The target is a DUF4325 domain-containing protein from Pasteurellaceae.

Target sequence: MNTKYINVAKDFSPKAFGRTEEHGPFNGTKFRKEFLEPIWKDYDRIEVDFSDFDASPGSTFLSGAFLMLVTKDNYSYDEVKNKLVILPKDSVFPSSVDLLLERVKPNA

Starting minibinder sequence: SNKEKIKKLAREAKKLAKKIEKAAKPIVKKLEEKLKKKDYGGITKYELYRLEDSAATIVLYSQVIQQKAEELINQ

Predicted complex (target, then binder):
């Protein structure tokens, strides 16, 4: 298993906000396209760490970064769910991303 | 028992989170409609984006609270 670790605050921005370029320069879509899509096929596990974030990532950032992997990039729900690991594990962020992804889960 | 006291608090937290979610969802929808129509009501679009994000985050976090509370209730 090969793993990629990304610290959003250090590698991208400690003040990232918004879904797309309309919302500002360090938005979730930019993070997705620059940090996730280029490496997606190269790793079995991608850890995205929100430690050191200046403010909590809001719903629109998480949507642009992670939900849109399914809704815009056409990766399967199962692949995204199984490859993404949101950190810290004892924070609100893993459950938040899980619940966002549940909105687009295929019917059983 | 302390376990039953914690379950009671979890039920109270779940109930409150449900009320918050119910109140916040229509606000999120109204804010999304205004942003789609570019109806900023005298504030900047950036201020309206921040308000929409905050409201949407309240919805999301209230759902997390409900999930965590349910797990405790069912232990």
């Amino acid at each position: 298993m090969n793993t990629k670790y990304i610290n959003v605050a250090k590698d991208f921005s400690p003040k990232a906000f918004g879904r797309t370029e309309e919302h500002g320069p360090f938005n979730g879509t930019k993070f997705r396209k620059e940090f996730l899509e280029p490496i997606w096929k190269d790793y079995d596990r991608i850890e995205v760490d929100f430690s050191d974030f200046d403010a909590s990532p809001g719903s629109t950032f998480l949507s642009g970064a992670f939900l849109m992997l399914v809704t815009k990039d056409n990766y399967s729900y199962d692949e995204v769910k199984n490859k993404l690991v949101i950190l810290p594990k004892d924070s609100v962020f893993p459950s938040s991303v899980d619940l966002l992804l549940e909105r687009v889960k295929p019917n059983a | 028992s302390n376990k039953e006291k914690i379950k009671k608090l979890a039920r109270e937290a779940k109930k409150l989170a449900k009320k918050i979610e119910k109140a916040a969802k229509p606000i999120v929808k109204k804010l999304e409609e205004k942003l789609k129509k570019k109806d900023y009501g005298g504030i900047t679009k950036y201020e309206l984006y921040r308000l929409e994000d905050s409201a949407a985050t309240i919805v999301l976090y209230s759902q997390v609270i409900q999930q965590k509370a349910e797990e405790l209730i069912n232990q």

All structures and binding outcomes here are computed predictions, not laboratory measurements.

## Design 1: E12K and Q67R

Q: Binder E12, on helix 1, has no lasting target contact, while Q67, on helix 2, grazes target S95 and L99. True or false: with E12K and Q67R, predicted binding is weaker than at the start.

A: False; it is stronger, and this becomes the parent sequence. K12 also lacks a lasting contact, but R67 rests against target L99 and forms a salt bridge with E102. Arginine's reach and charge probably explain the gain, though neither change is tested alone.

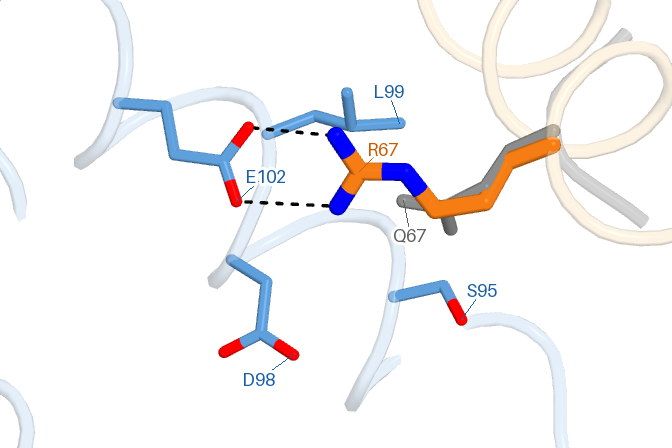
Q67R beside target S95, L99 and E102, with the old side chain gray, the new one orange and target residues blue. Here and below, any dashes link polar atoms that lie close in one sampled model; the text counts only contacts that most of the models share.

## Design 2: Y46T and V64Y

Q: Binder Y46 brushes target E22 and H23, and V64 sits against target S95 and L99. How do Y46T and V64Y change predicted affinity?

A: They lower it, so the parent sequence stays. T46 has no stable contact, and Y64 lies against target V92 and S95 instead of S95 and L99. The ring may be too bulky there, though shrinking position 46 could also matter.

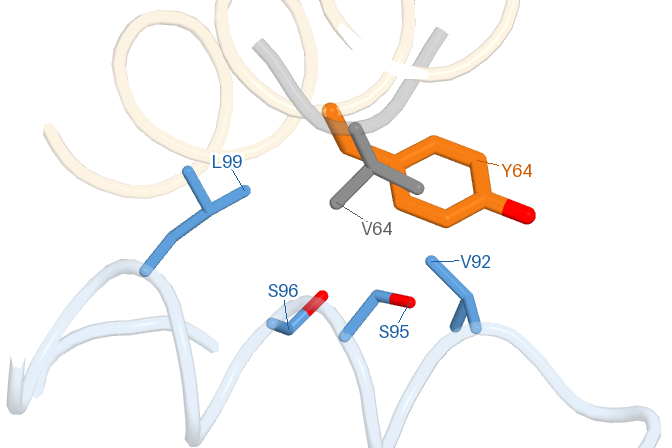
V64Y with target V92, S95, S96 and L99.

## Design 3: A56L

Q: Binder A56, on helix 2, just reaches target S59. Is the A56L variant predicted to bind more tightly than the parent sequence?

A: Yes, and the change is kept. L56 lightly touches target R19, S59 and T60, while hydrogen bonds appear from binder Y61 to target S56 and from binder K68 to target S95. Leucine's own faint contacts explain little; it may help by adjusting how the helix sits.

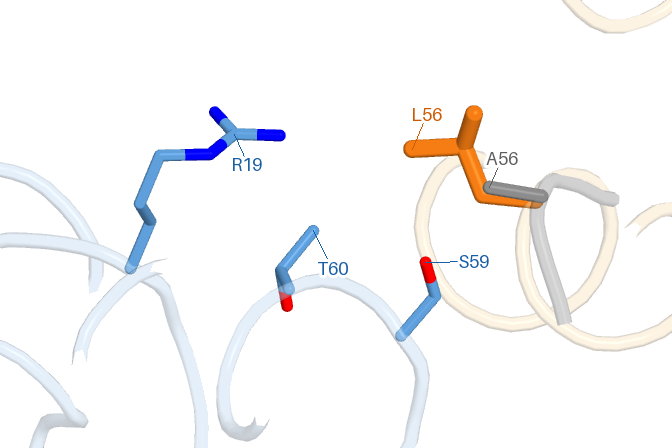
A56L near target R19, S59 and T60.

## Design 4: D53G and R67E

Q: Binder D53 nestles against target F17, G58 and T60, hydrogen bonding to the S59 and T60 backbone and the T60 side chain. Binder R67 meets target L99 and E102. Briefly, what are D53G and R67E expected to do to binding?

A: They are expected to erode it severely, and both are discarded. The binder can no longer be placed reliably. Glycine has no side chain to form those bonds, and glutamate probably repels target E102.

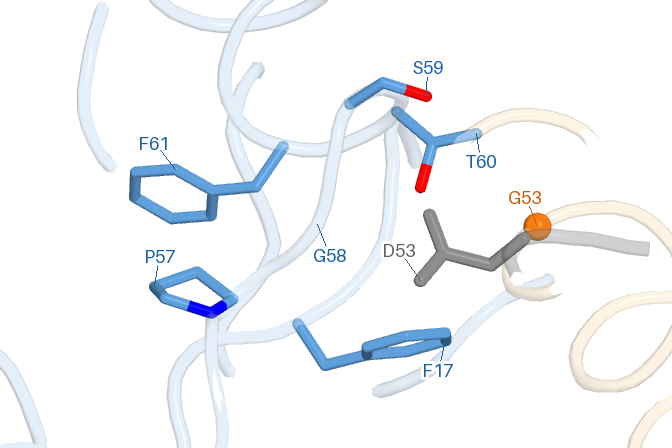
D53G with target F17, G58, S59 and T60.

## Design 5: Y61K and Q63K

Q: Binder Y61 leans on target V92 and hydrogen bonds to S56, while binder Q63 skims target L99 and R103. Y61K with Q63K: good idea or bad idea?

A: Bad idea; predicted binding drops sharply, and the parent sequence stands. Both lysines make only glancing contacts, and binder V64 loses its packing against target V92. Removing the ring from this nonpolar spot is a plausible cause.

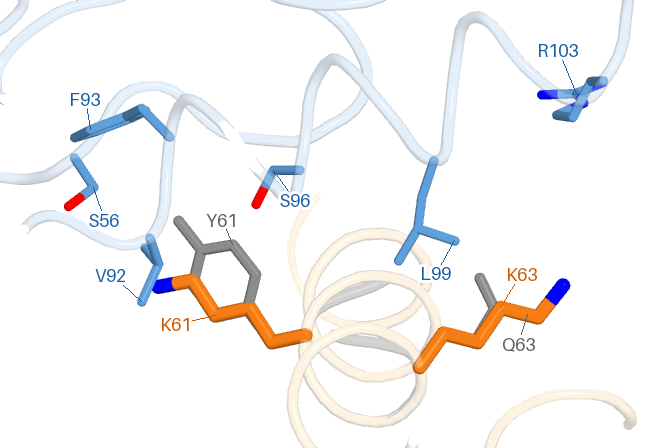
Y61K and Q63K with target S56, V92, L99 and R103.

## Design 6: D53T and L60K

Q: Binder D53 hydrogen bonds to target S59 and T60, and L60 tucks against target S59, S96 and L100. True or false: with D53T and L60K, modelled binding falls below that of the parent sequence.

A: True, far below, so neither is kept. No dependable binding arrangement emerges. Threonine may fail to replace aspartate's bonds, and lysine would bring a charge beside nonpolar target L100.

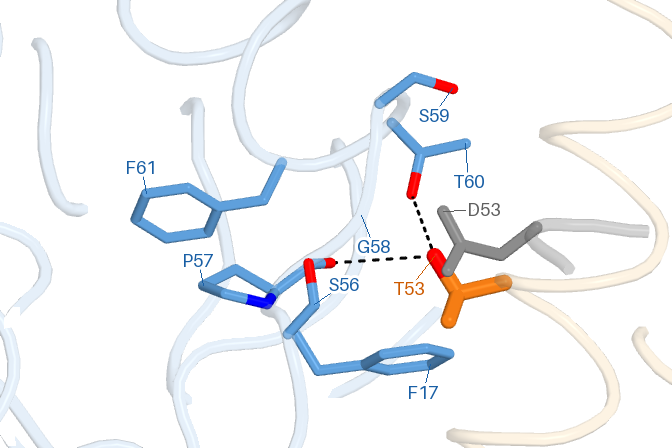
D53T beside target F17, G58, S59 and T60.

## Design 7: Y46S and Y61D

Q: Binder Y46 now rests on target H23, and Y61 contacts target S56 and V92. How do Y46S and Y61D change predicted affinity?

A: They lower it greatly and are dropped. The binder's placement is too uncertain to read contacts from. Trading two rings for small polar groups probably removes useful packing.

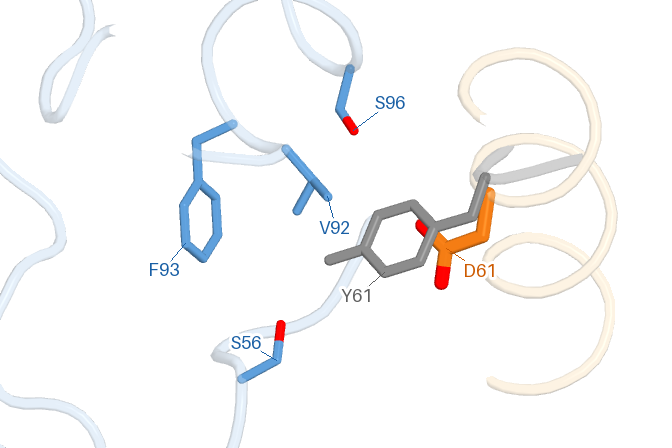
Y61D with target S56, V92, F93 and S96.

## Design 8: R50L and L60E

Q: Binder R50 lies against target F17, and L60 against target S59, S96 and L100. Is the variant with R50L and L60E expected to bind more tightly than the parent sequence?

A: No, much less tightly, and it is set aside. L50 still meets target F17, while E60 touches target L100 and hydrogen bonds to S59. Packing is lost between binder V64 and target V92, and between binder R67 and target L99. Partly burying a charge may cost more than the new bond returns.

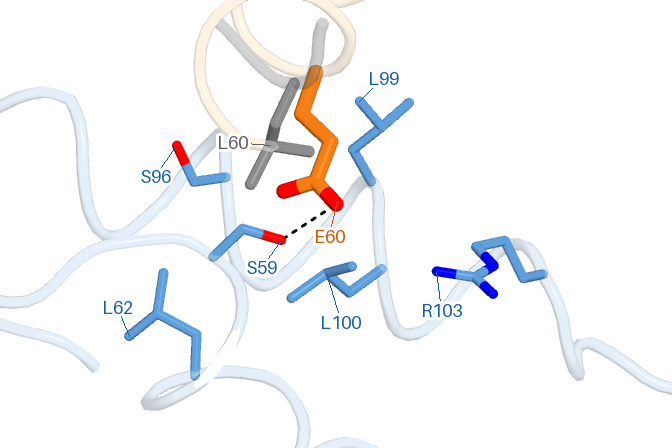
L60E among target S59, S96, L99 and L100.

## Design 9: L60V and Y61H

Q: Binder L60 touches target S59, S96 and L100, and Y61 touches target S56 and V92. How do L60V and Y61H affect modelled binding?

A: They erode it badly, so the parent sequence remains. V60 loses target S59, and H61 keeps target V92 without the S56 bond. Binder E52 gains a salt bridge to target R19, apparently too little to offset the smaller side chains.

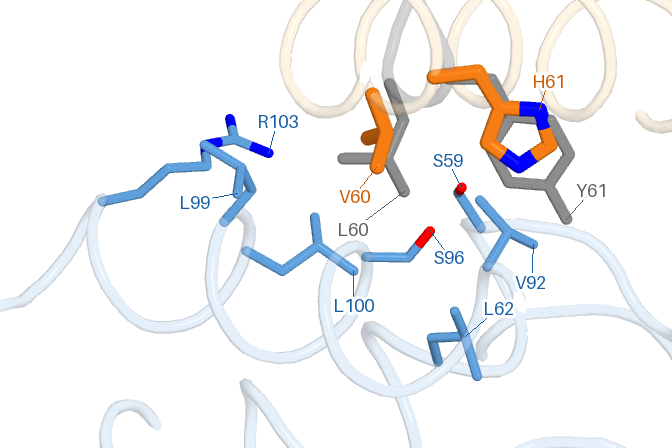
L60V and Y61H with target S59, V92, S96 and L100.

## Design 10: D53Q

Q: Binder D53 sits against target F17 and bonds to S59 and T60. Is D53Q alone a good or bad idea?

A: Bad idea; predicted binding plunges, and the change is rejected. No trustworthy complex forms in the model. Backbone NH groups at the start of a helix often welcome a short, negative side chain, so the longer, neutral glutamine probably suits this spot poorly.

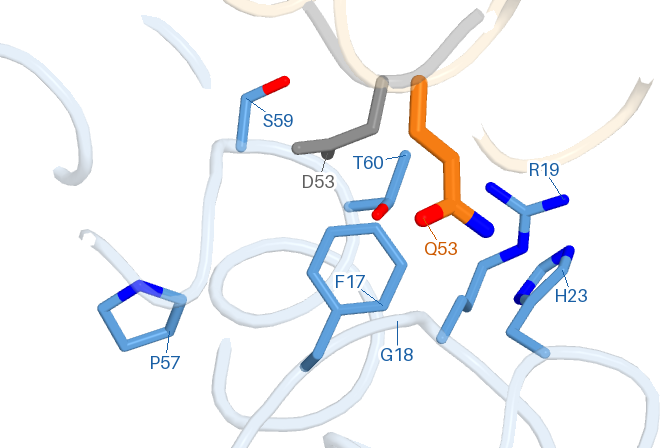
D53Q near target F17, R19, S59 and T60.

## Design 11: Y49L and Y61W

Q: Binder Y49 contacts target F17, E22 and H23, with a hydrogen bond to E22. Binder Y61 meets target S56 and V92. True or false: with Y49L and Y61W, the binder is predicted to bind less well than the parent sequence.

A: False; predicted binding improves, and both changes carry forward. L49 retains packing with target E22 and H23, while binder Y46 picks up target F17. W61 stays on target V92 and hydrogen bonds to S96 instead of S56. Its broad ring and NH may suit this mixed surface, but the credit cannot be separated from Y49L.

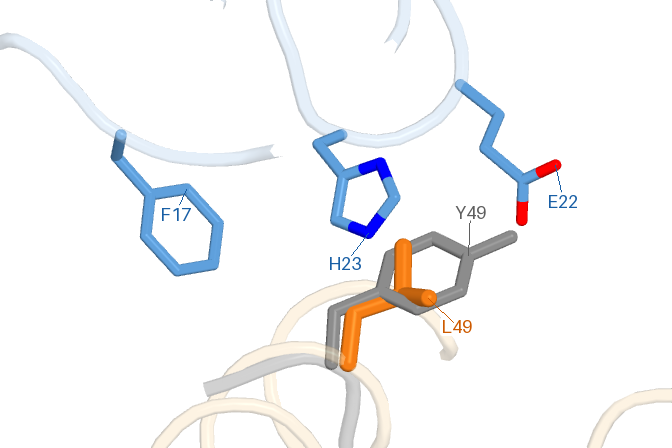
Y49L with target F17, E22 and H23.

## Design 12: L60K

Q: Binder L60 still fits against target S59, S96 and L100. How does L60K alone change predicted affinity?

A: It lowers it steeply and is not kept. The binder has no reliable position on the target. As with glutamate, a charge seems ill suited to this partly nonpolar site.

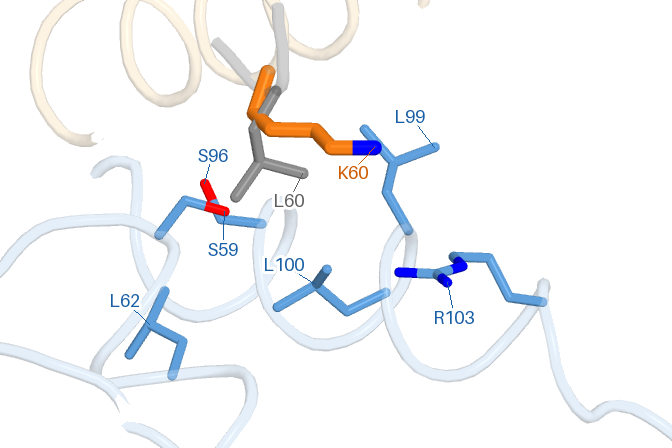
L60K among target S59, S96, L100 and R103.

## Design 13: D53S and W61F

Q: Binder D53 bonds to target S59 and T60, and W61 engages target V92 and S96. With D53S and W61F, is modelled binding tighter than for the parent sequence?

A: No, it is far weaker, and both are dropped. S53 keeps a bond to target T60 but loses the backbone bonds. F61 keeps target V92 but cannot bond to S96. Either loss could contribute.

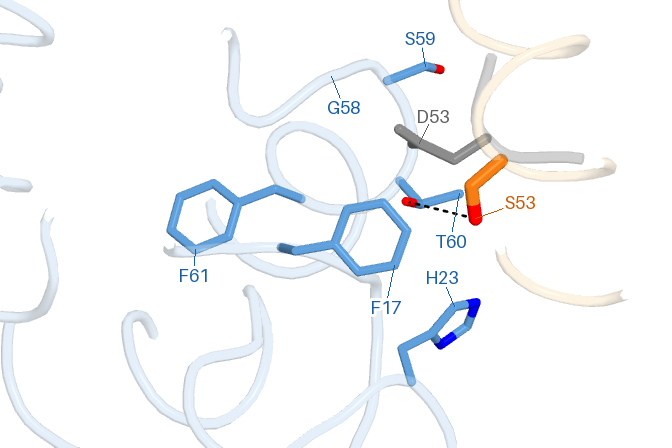
D53S with target F17, G58, S59 and T60.

## Design 14: R50E and K68R

Q: Binder R50 rests on target F17, and K68 grazes target S95. Briefly, how do R50E and K68R alter predicted binding?

A: They erode it heavily, leaving the parent sequence in place. E50 still touches target F17, and R68 gains a hydrogen bond to the target S91 backbone. These contacts do not explain the drop; repulsion between the new glutamate and nearby acidic residues is one possibility.

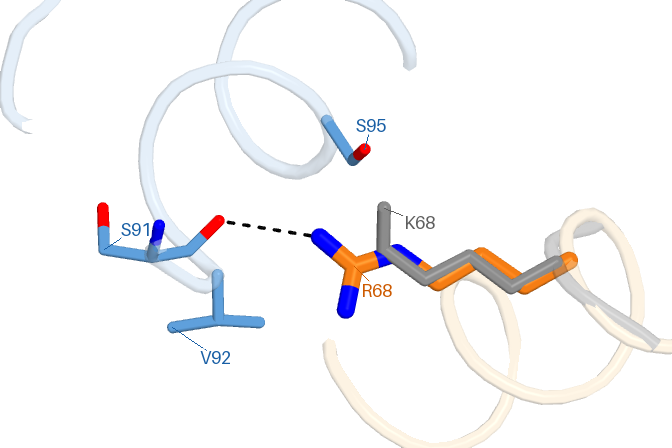
K68R beside target S91, V92 and S95.

## Design 15: V64M

Q: Binder V64 is surrounded by target V92, S95, S96 and L99. So, V64M: good idea or bad idea?

A: Bad idea; expected binding falls a long way, and valine stays. M64 retains only target S95 and L99, while binder T57 and L60 lose packing with target G58 and S59, respectively. As may happen with tyrosine, the larger side chain probably spoils the close fit.

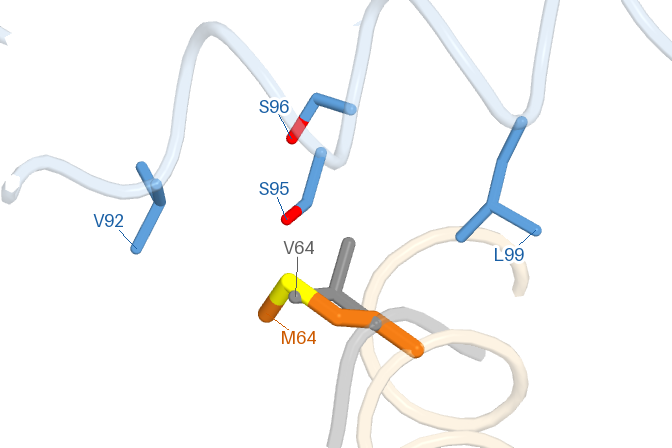
V64M with target V92, S95, S96 and L99.

## Design 16: L56T and R67V

Q: Binder L56 brushes target R19, S59 and T60, and R67 contacts target L99 and E102. True or false: L56T and R67V weaken predicted binding relative to the parent sequence.

A: True, and neither carries forward. T56 skims target S59 and T60, and V67 keeps target L99 without the E102 salt bridge. That loss may be responsible, even though binder E52 now pairs with target R19.

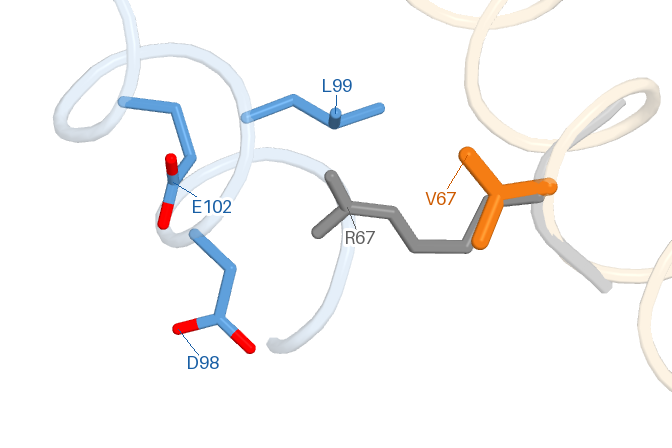
R67V near target D98, L99 and E102.

## Design 17: L49V and D53N

Q: Binder L49 lies against target E22 and H23, and D53 engages target F17, G58, S59 and T60. Is the variant with L49V and D53N predicted to bind more tightly than the parent sequence?

A: No, far less tightly, so it is discarded. V49 touches target F17 and H23, and binder Y46 loses F17. N53 loses packing with target G58 yet preserves the hydrogen bonds. This suggests that aspartate's charge matters, although L49V may share the blame.

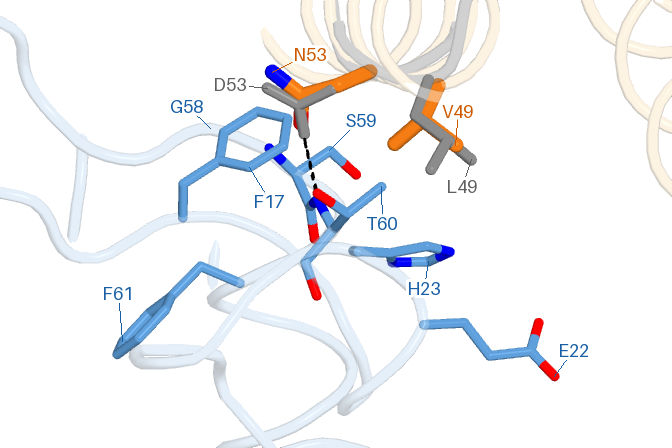
D53N and L49V with target F17, E22, H23, S59 and T60.

## What this target wants

Design 11 is the best overall, with far stronger predicted binding than the start. It carries E12K, Y49L, A56L, Y61W and Q67R.

Final sequence: SNKEKIKKLARKAKKLAKKIEKAAKPIVKKLEEKLKKKDYGGITKYELLRLEDSALTIVLWSQVIQRKAEELINQ

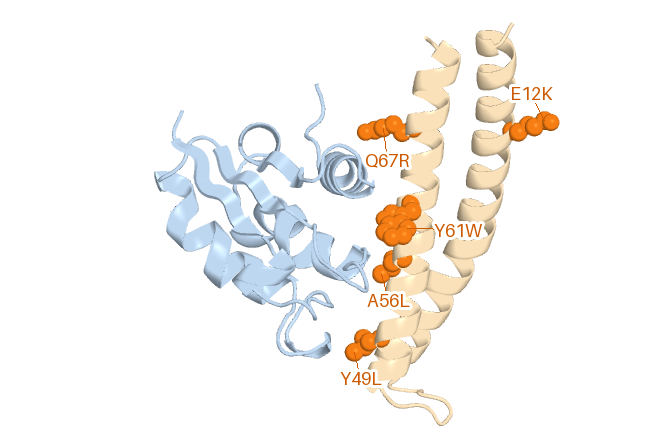
The final complex, with the target pale blue, the binder pale orange and side chains that differ from the start as orange spheres.

The predictions favor an interface carried by binder helix 2. Single changes give the clearest guidance: aspartate at 53 for the target S59 and T60 backbone, leucine at 60 against target S96 and L100, compact valine at 64 between target V92 and L99, and leucine over alanine at 56.

Paired changes suggest, less firmly, a large hydrogen-bonding ring at 61 beside target V92 and arginine at 67 to reach target E102. Binder Y46, L49 and R50 cover the target's F17, E22 and H23 patch with sizeable side chains.

The predictions disfavor replacing binder D53, placing a charge at 60 or enlarging 64. More tentatively, they argue against charges at 61 and acidic residues at 50 or 67.